An arginine in one of the target's loops, with three acidic binder residues gathered around it, marked the site. The target was a putative bacterial tRNA (cytidine(34)-2'-O)-methyltransferase, and the binder was a 63-residue minibinder with two helices. All structures and effects described here came from computation, and none was measured in an experiment.

Target sequence: MLHVIFYQPRIAGNTGAAIRLAACTGATLHVVEPTVFDFEDTKLKRAGLDYHDLAHLQRHPDLDDCFAAIPGKIYAFTGHTEVMLPSVHFQDGDALMFGPEDTGLPVPVMDDPRVTSRVRIPMLEGRRSLNLAISAAVGLYFAWGQLGYVGGV

Starting binder: MAEISSEEAIRMARRTLRSILRPLLRASGGEGEPELEEDLRIALRLIAAQIEAEKRRRERRRR

Backbone model:
Amino acid sequence: MLHVIFYQPRIAGNTGAAIRLAACTGATLHVVEPTVFDFEDTKLKRAGLDYHDLAHLQRHPDLDDCFAAIPGKIYAFTGHTEVMLPSVHFQDGDALMFGPEDTGLPVPVMDDPRVTSRVRIPMLEGRRSLNLAISAAVGLYFAWGQLGYVGGV
Amino acid sequence: MAEISSEEAIRMARRTLRSILRPLLRASGGEGEPELEEDLRIALRLIAAQIEAEKRRRERRRR
């Protein structure tokens, strides 16, 4: 099982899409609170998620609680690294961590000793960052593909 | 037997990306759709390239 971590996400729609992503891939989405949106918020409900999708979400009050739930290595996705996604070798139980849409991951979070490495999605120079949920999909499919797409149809 | 083809993997990735696009558009009321469509195309290109790279790596190991 692979894990995706959203650290303090700002936009309910991105979190809703990531819940759907986790459901589609058999991953678990971990959300580290606080969030500026409420999970009972109408905007999250408007994402069209069903009861089965929501079973793939775990909420955590802080980073320590979240990291304790991760059995594998933790990778911090950021544009501020030379470590490119294709060079990373993922294993079952690993987590892919993404930061808030506006600021990205704080340096103290990326430098936490429990974080194995920073990772960058390769993009053409000058291109804007991908949408948060779409970035998570790229990372997750890279990792899942290295594992042979177990459970995929 | 357990290995899916590159074509099946690409179809699966496209299906997933389209599935997450719908919640994104509903949440925004359709705002930013051209940018999200571009992001989806970029994402699928990256994933497809990786699928082909993994196929070649496995073929090299069998030699």
């Amino acid at each position: 099982m692979l894990h995706v971590i959203f650290y303090q996400p700002r936009i309910a729609g991105n979190t809703g899409a990531a819940i759907r992503l986790a459901a589609c891939t058999g991953a678990t989405l971990h959300v580290v609170e606080p969030t500026v949106f409420d999970f009972e918020d109408t905007k999250l409900k408007r994402a069209g998620l069903d009861y089965h999708d929501l079973a793939h979400l775990q909420r955590h009050p802080d980073l320590d609680d979240c990291f304790a739930a991760i059995p594998g290595k933790i990778y911090a996705f950021t544009g501020h690294t030379e470590v490119m996604l294709p060079s990373v070798h993922f294993q079952d139980g690993d987590a892919l961590m993404f930061g808030p849409e506006d600021t990205g991951l704080p340096v103290p979070v990326m430098d936490d000793p429990r974080v194995t490495s920073r990772v960058r999605i390769p993009m053409l120079e000058g291109r804007r960052s991908l949408n948060l949920a779409i970035s998570a999909a790229v990372g997750l499919y890279f990792a899942w593909g290295q594992l042979g797409y177990v459970g995929g149809v | 037997m357990a290995e899916i083809s590159s074509e099946e993997a690409i179809r699966m990735a496209r299906r997933t990306l389209r599935s997450i696009l719908r919640p994104l558009l509903r949440a925004s009321g359709g705002e930013g759709e051209p940018e999200l469509e571009e992001d989806l195309r970029i994402a699928l290109r990256l994933i497809a390239a990786q699928i082909e790279a993994e196929k070649r790596r496995r073929e090299r190991r069998r030699r």

The arginine was target R128, met by E35, E38 and D39 on binder helix 2. That helix continued past target L130, V138 and F142, while helix 1 lay against target A17, R20, C24 and Y141. In each round, a script made substitutions in the incumbent, the best binder so far, and the variant was compared with it.

Round 1 tried A13V/Q50H/R63Q, and predicted affinity was about the same. On helix 1, V13 rested against target Y141 as alanine had. On helix 2, H50 kept glutamine's contact with target F142 and added a hydrogen bond to its backbone, without evident benefit. The terminal position 63 had no lasting contact either way. The starting binder remained the incumbent.

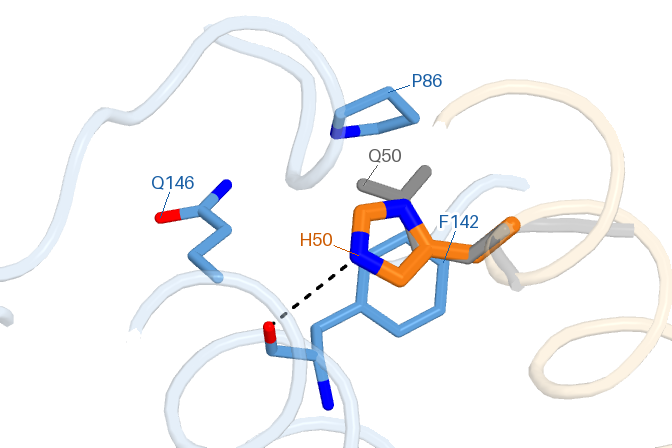
Q50H near target P86, F142 and Q146, with the old side chain in gray, the new one in orange and target residues in blue. Only one of the repeated predictions is pictured each time, with dashes for its possible hydrogen bonds; the text counts only contacts that most of the models share.

In round 2, P23D/E35D left computed binding essentially level. Replacing the helix 1 proline with aspartate kept the contacts with target A17 and A47 and added a salt bridge to target R20. On helix 2, D35 formed another with target R128. These charge pairs may have gained little over solvation by water, and neither substitution was kept.

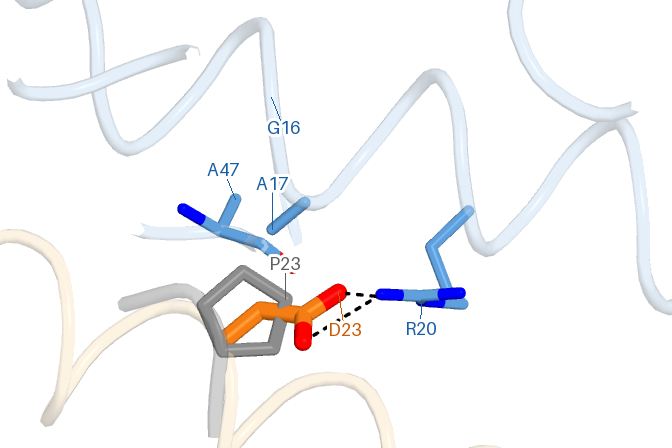
P23D with target G16, A17, R20 and A47.

E3T/Q50H/E54L, in round 3, was predicted to bind better. Late in helix 2, E54 had only grazed target Q146, whereas leucine settled against both G145 and Q146. H50 still lay on target F142, T3 in the N-terminal loop made no lasting contact, and binder R26 came to rest on target R46. A nonpolar side chain covering the small surface at the glycine was a plausible source of the gain, though it was never tested alone. All three substitutions entered the incumbent.

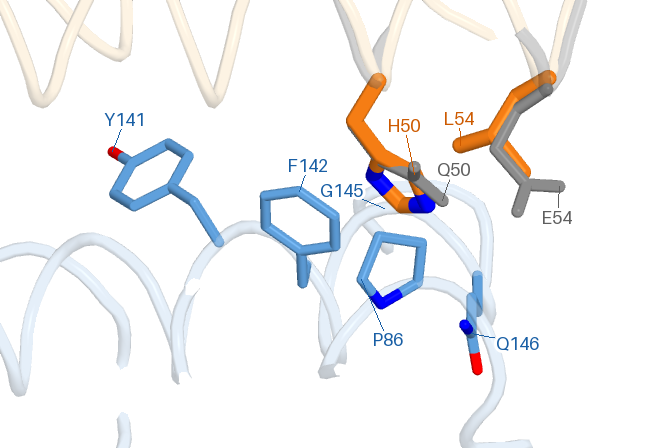
Q50H and E54L with target P86, Y141, F142, G145 and Q146.

Round 4 brought R26E/A27Q/I42P, and computed binding went down sharply. I42 had fitted against target M123, R127 and L130, but proline only brushed L130. Lacking a backbone NH, it probably also strained helix 2. On helix 1, E26 lost the contact with target R46, and Q27 added only glancing ones. The variant was discarded.

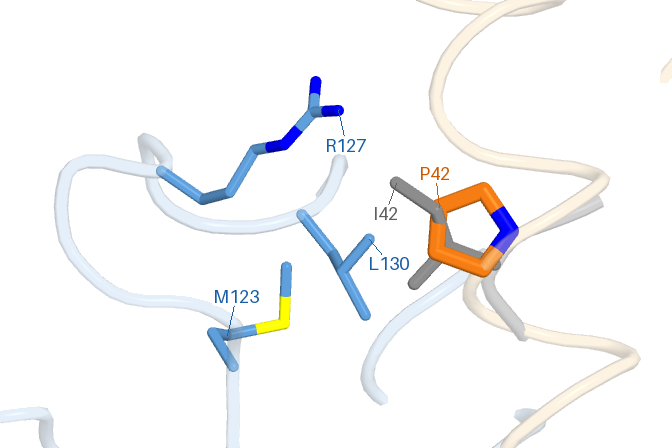
I42P with target M123, R127 and L130.

With L24W/D39M, round 5 ranked far lower. No reliable binding pose emerged, so only the old contacts could be read. L24 on helix 1 had sat against target N14, A17 and N131, where tryptophan may have been too large. D39 had paired with target R128 and hydrogen-bonded to the backbone of N131, roles that methionine could not fill. The incumbent stood.

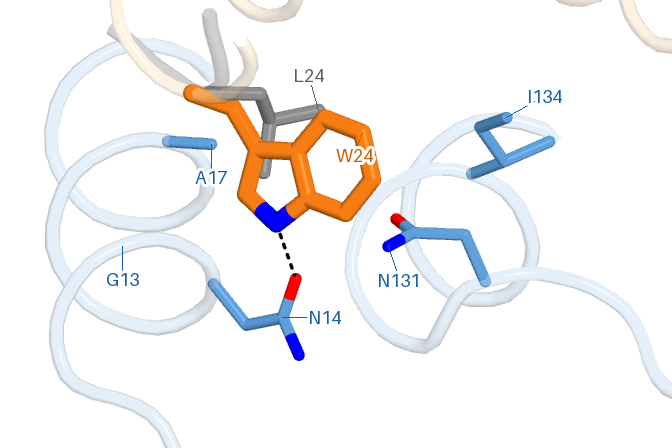
L24W with target G13, N14, A17, N131 and I134.

Round 6, D39E/R45P, was predicted to destabilize the complex severely. Glutamate preserved the salt bridge to target R128 and the bond to the N131 backbone, but no longer reached I134, and binder E35 lost its hold on R128. Position 45 had no lasting target contact, yet a proline there could have distorted helix 2. The longer acid and the proline could not be told apart as causes, and both were dropped.

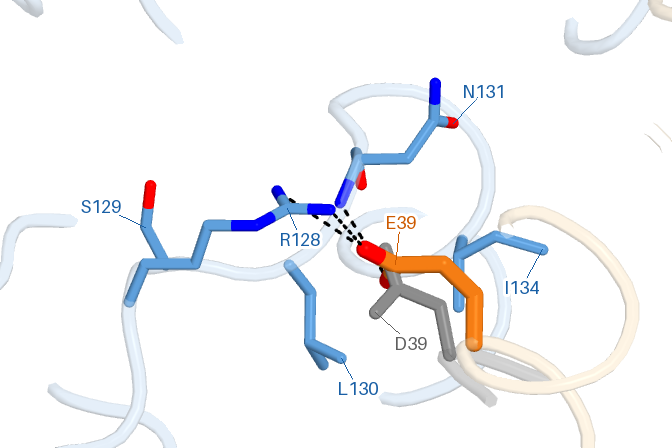
D39E with target R128, S129, L130, N131 and I134.

Predicted affinity was much lower for T16D/P23A/L24V in round 7. All three lay on helix 1. Valine only skimmed the target surface that leucine had covered, and A23 kept target A17 but lost A47. D16 retained the contacts with target C24 and Y141, including the hydrogen bond, although burying a charge there may have been costly. None was carried forward.

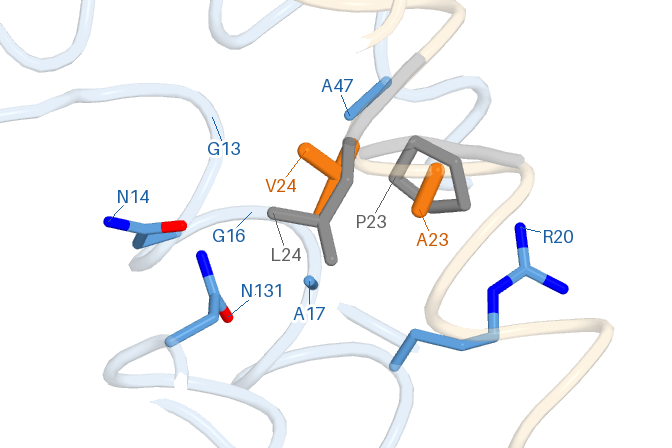
L24V and P23A with target G13, N14, G16, A17, R20, A47 and N131.

In round 8, M1S/P23D ranked higher. D23 again formed a salt bridge with target R20 and stayed against A17, while the N-terminal residue remained without lasting contact. Binder I20 lost contact with target A17 and R20, and binder R26 came close to the like charge of R20, which the aspartate may have offset. Removing a helix proline could also have helped. However, P23D had brought no gain with a different partner and background in round 2, so the credit stayed uncertain. Both substitutions joined the incumbent.

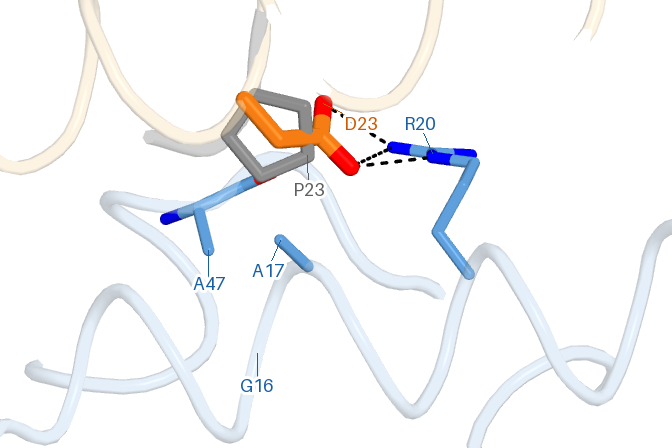
P23D alongside target G16, A17, R20 and A47.

Round 9 tested T16L/S19W/I51W, which was predicted to bind far worse. L16 reached target L21 but gave up threonine's hydrogen bond to Y141. W19 spread over target R20 and C24, and W51 on helix 2 stayed on Y149. Meanwhile, binder M12 lost target Y149 and G152, and binder R15 lost its bond to the V153 backbone. The added bulk seemed to have displaced the early part of helix 1, and the variant was set aside.

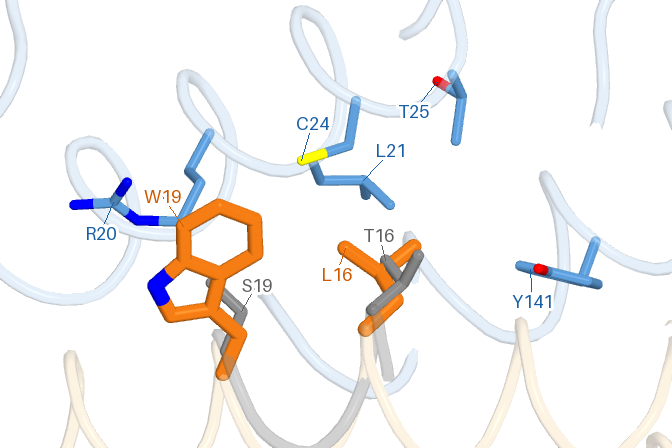
T16L and S19W with target R20, L21, C24, T25 and Y141.

I20V/E31R made no appreciable difference to computed binding in round 10. The smaller valine on helix 1 still met target L21, and binder L17 gained contact with target A137, perhaps making up for the lost volume. The charge reversal at position 31 fell in a binder loop with no lasting target contact. The incumbent was retained.

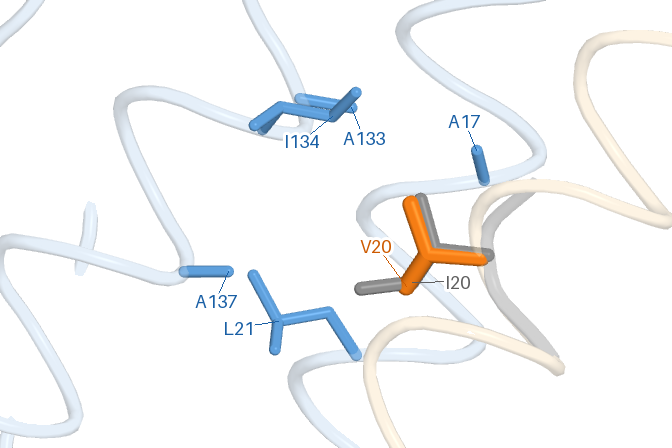
I20V with target A17, L21, A133, I134 and A137.

Round 11, S19A/E52Q/R57E, ranked about even with the incumbent. Alanine lay against target R20, which serine had only brushed, so the hydroxyl appeared dispensable. On helix 2, position 52 stayed clear of the target, and E57 gave up only a faint contact with target P86. Nothing was adopted.

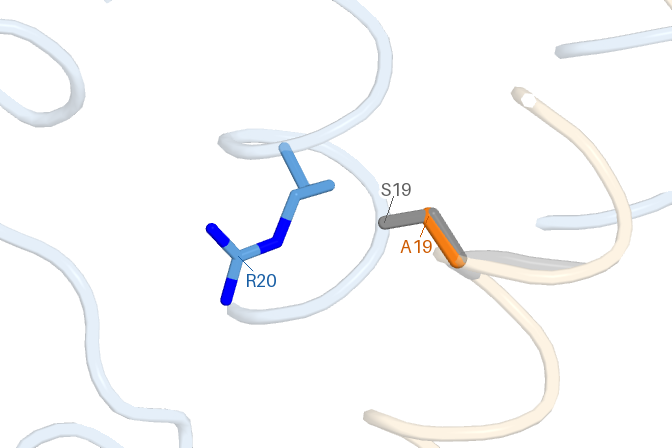
S19A with target R20.

For A13V/R62A in round 12, predicted affinity hardly moved. Valine again took alanine's place against target Y141, its extra methyl groups finding no new partner. Position 62, at the end of helix 2, made no lasting contact before or after. The incumbent stayed.

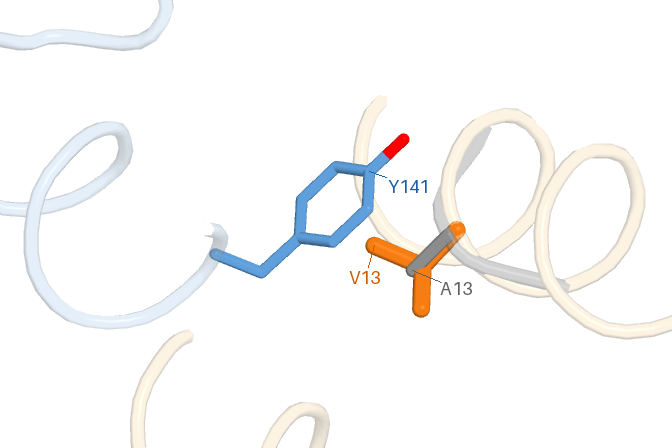
A13V with target Y141.

Round 13 introduced A2L/A27S, and computed binding held roughly steady. In the N-terminal loop, L2 reached target G148 and Y149, and binder T3 formed hydrogen bonds to their backbones. On helix 1, S27 lost the backbone hydrogen bond that A27 had made to target R46. The changes may have cancelled, or contacts from a flexible tail may have been worth little. Neither substitution was kept.

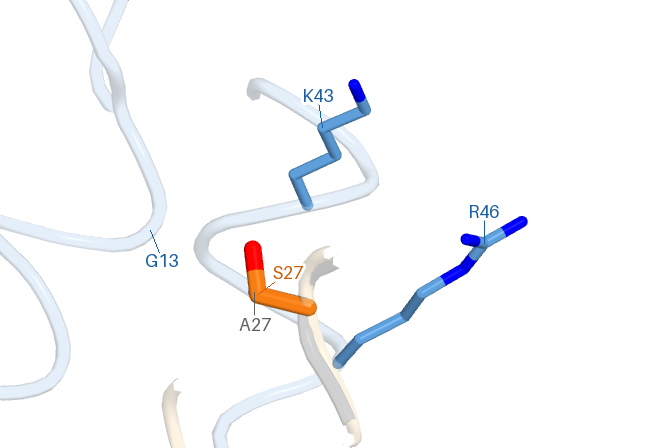
A27S with target G13, K43 and R46.

A27S/E38I/D39L was predicted to destabilize the complex greatly in round 14. I38 lost the salt bridge to target R127. L39 touched target L130 and N131 but could neither pair with R128 nor bond to the N131 backbone, and binder E35 lost its backbone bond to R128. S27 only grazed target G13. Since A27S had been tolerated in round 13, stripping the acids from this basic loop was the likelier cause. The variant was rejected.

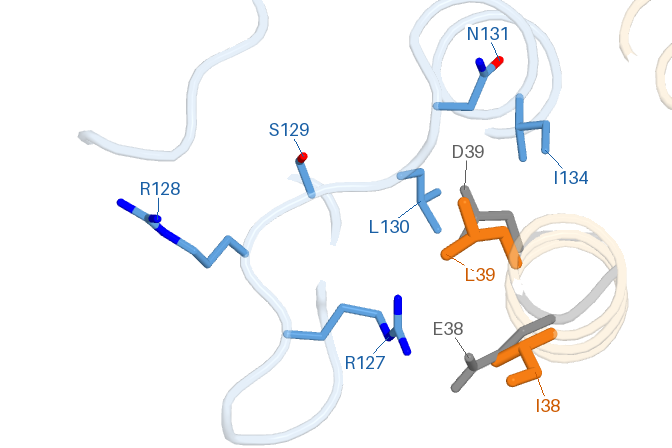
D39L and E38I with target R127, R128, S129, L130, N131 and I134.

Round 15 combined A13V/S19A, with no clear change in predicted affinity. V13 stayed on target Y141, and A19 was in only faint contact with target R20. Binder M12 picked up target V153 and binder I47 picked up target F142, to no evident advantage. The incumbent carried on.

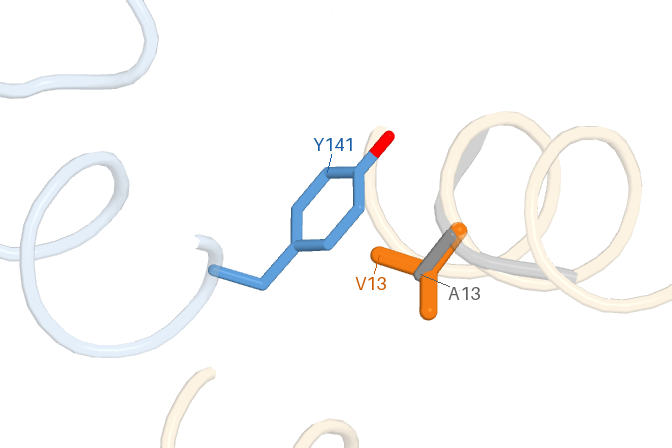
A13V beside target Y141.

In round 16, S19R/L24W/L46R ranked much lower. The complex could not be modelled with confidence, as had happened with the other variant containing W24. Besides possible crowding there, R19 would have put a positive charge beside target R20, and R46 on binder helix 2 replaced a leucine that had lain on nonpolar target V138. Any of these could have been responsible, and all were dropped.

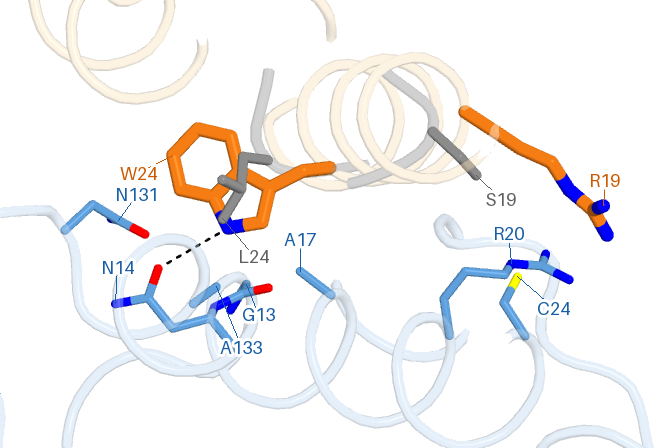
L24W and S19R with target G13, N14, A17, R20, C24, N131 and A133.

Computed binding went down with R15F/A27K in round 17. On helix 1, phenylalanine could not replace arginine's hydrogen bond to the target V153 backbone and found no lasting contact, while binder M12 lost target G152. K27 traded the bond to target R46 for one to the K43 backbone and lay against G13 and A47, but binder D23 lost target A17 and binder L24 lost target N131. The new contacts apparently did not repay the losses, and the incumbent held.

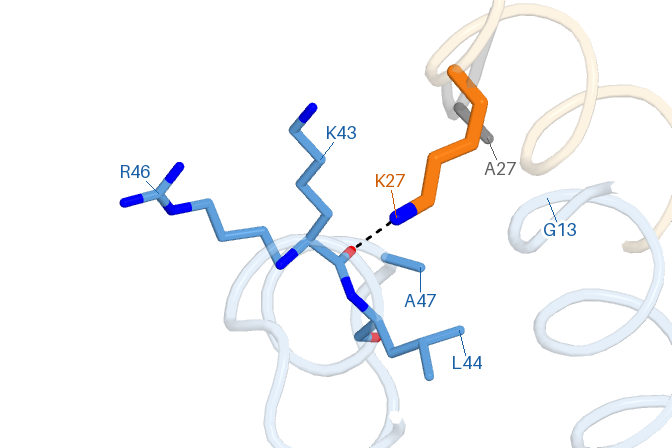
A27K with target G13, K43, L44, R46 and A47.

Round 18 tried T16I/A27Y/H50L, and predicted affinity was far lower. I16 stayed against target C24 and Y141 but had no hydroxyl to bond with the tyrosine. L50 reached target P86 while giving up the bond to the F142 backbone. Y27 lay across target G13, G16, L44 and A47 and bonded to the K43 backbone, yet binder L24, R26 and I51 each lost a contact. As in round 9, broader nonpolar contact seemed a poor exchange for the existing fit, and the variant was not kept.

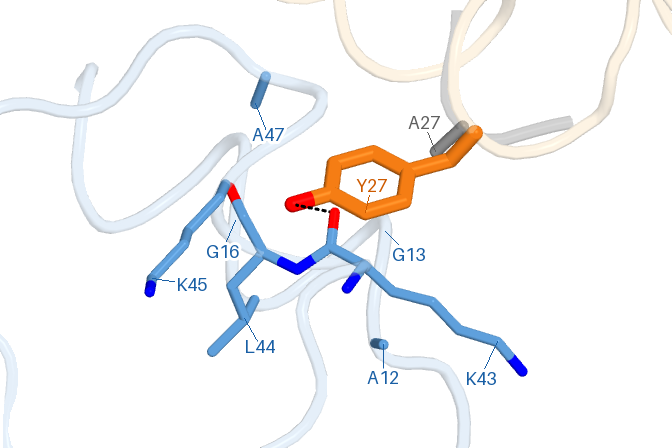
A27Y with target A12, G13, G16, K43, L44, K45 and A47.

R26M/A43K, in round 19, was predicted to bind much worse. No dependable pose was obtained. A43 on helix 2 had faced target I134 and V138 with only light contact, so lysine probably forced a long, charged side chain into a narrow nonpolar space. M26 also removed the arginine that had rested on target R46, which outweighed nothing that could be checked without a pose. The incumbent was unchanged.

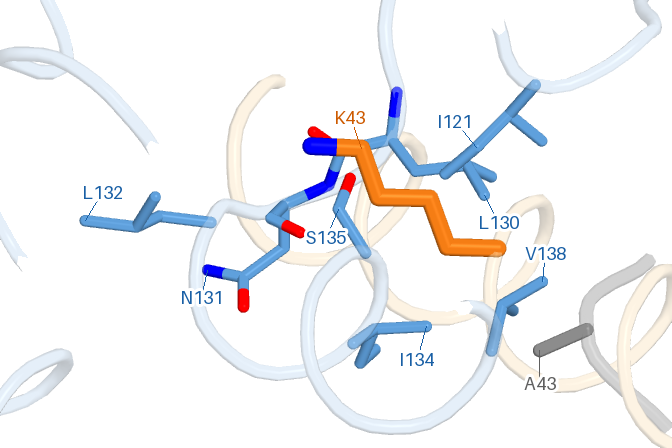
A43K, laid onto the earlier design's pose, with target I121, L130, N131, L132, I134, S135 and V138.

The best design overall was the incumbent from round 8, carrying M1S/E3T/P23D/Q50H/E54L. It was predicted to bind far better than the starting binder, and its interface was modelled with confidence.

Final binder: SATISSEEAIRMARRTLRSILRDLLRASGGEGEPELEEDLRIALRLIAAHIEALKRRRERRRR

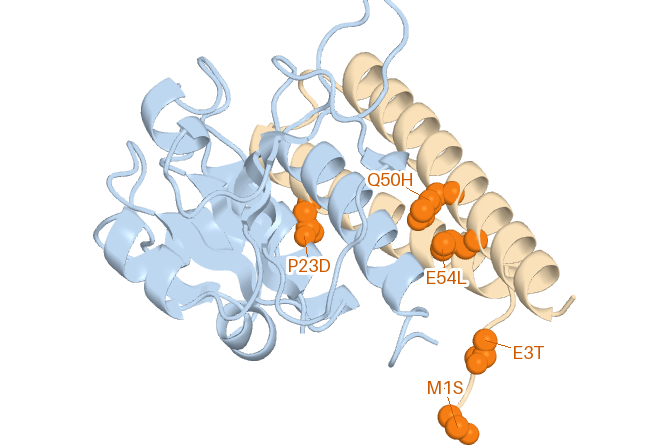
The whole final complex, with the target in pale blue, the binder in pale orange and side chains that differ from the start as orange spheres.

Substitutions always came in groups, so the lessons for single positions remained inferences. The predictions favored acids facing the target's arginines: binder E38 at R127, D23 at R20, and especially D39, which both paired with R128 and bonded to the N131 backbone. Every variant that replaced D39 ranked far lower, as did every one that replaced L24 or T16. Those positions appeared to need a medium-sized leucine against target N14, A17 and N131, and a small, uncharged hydrogen-bonding residue at target Y141.

Along helix 2, the predictions favored nonpolar side chains: binder I42 at target M123 and L130, L46 and I47 at V138, I51 at Y149, and L54 at G145, with H50 on F142 and a small residue at position 43. On helix 1, they supported keeping M12 and R15 against the target's C-terminal stretch and R26 against target R46. Modest changes at binder positions 13, 19, 20 and 27 were tolerated without gain. The changes to avoid were new prolines in helix 2, bulky residues at positions 19, 24 and 27, charges facing target I134 and V138, and nonpolar replacements for the side chains that supplied salt bridges and hydrogen bonds.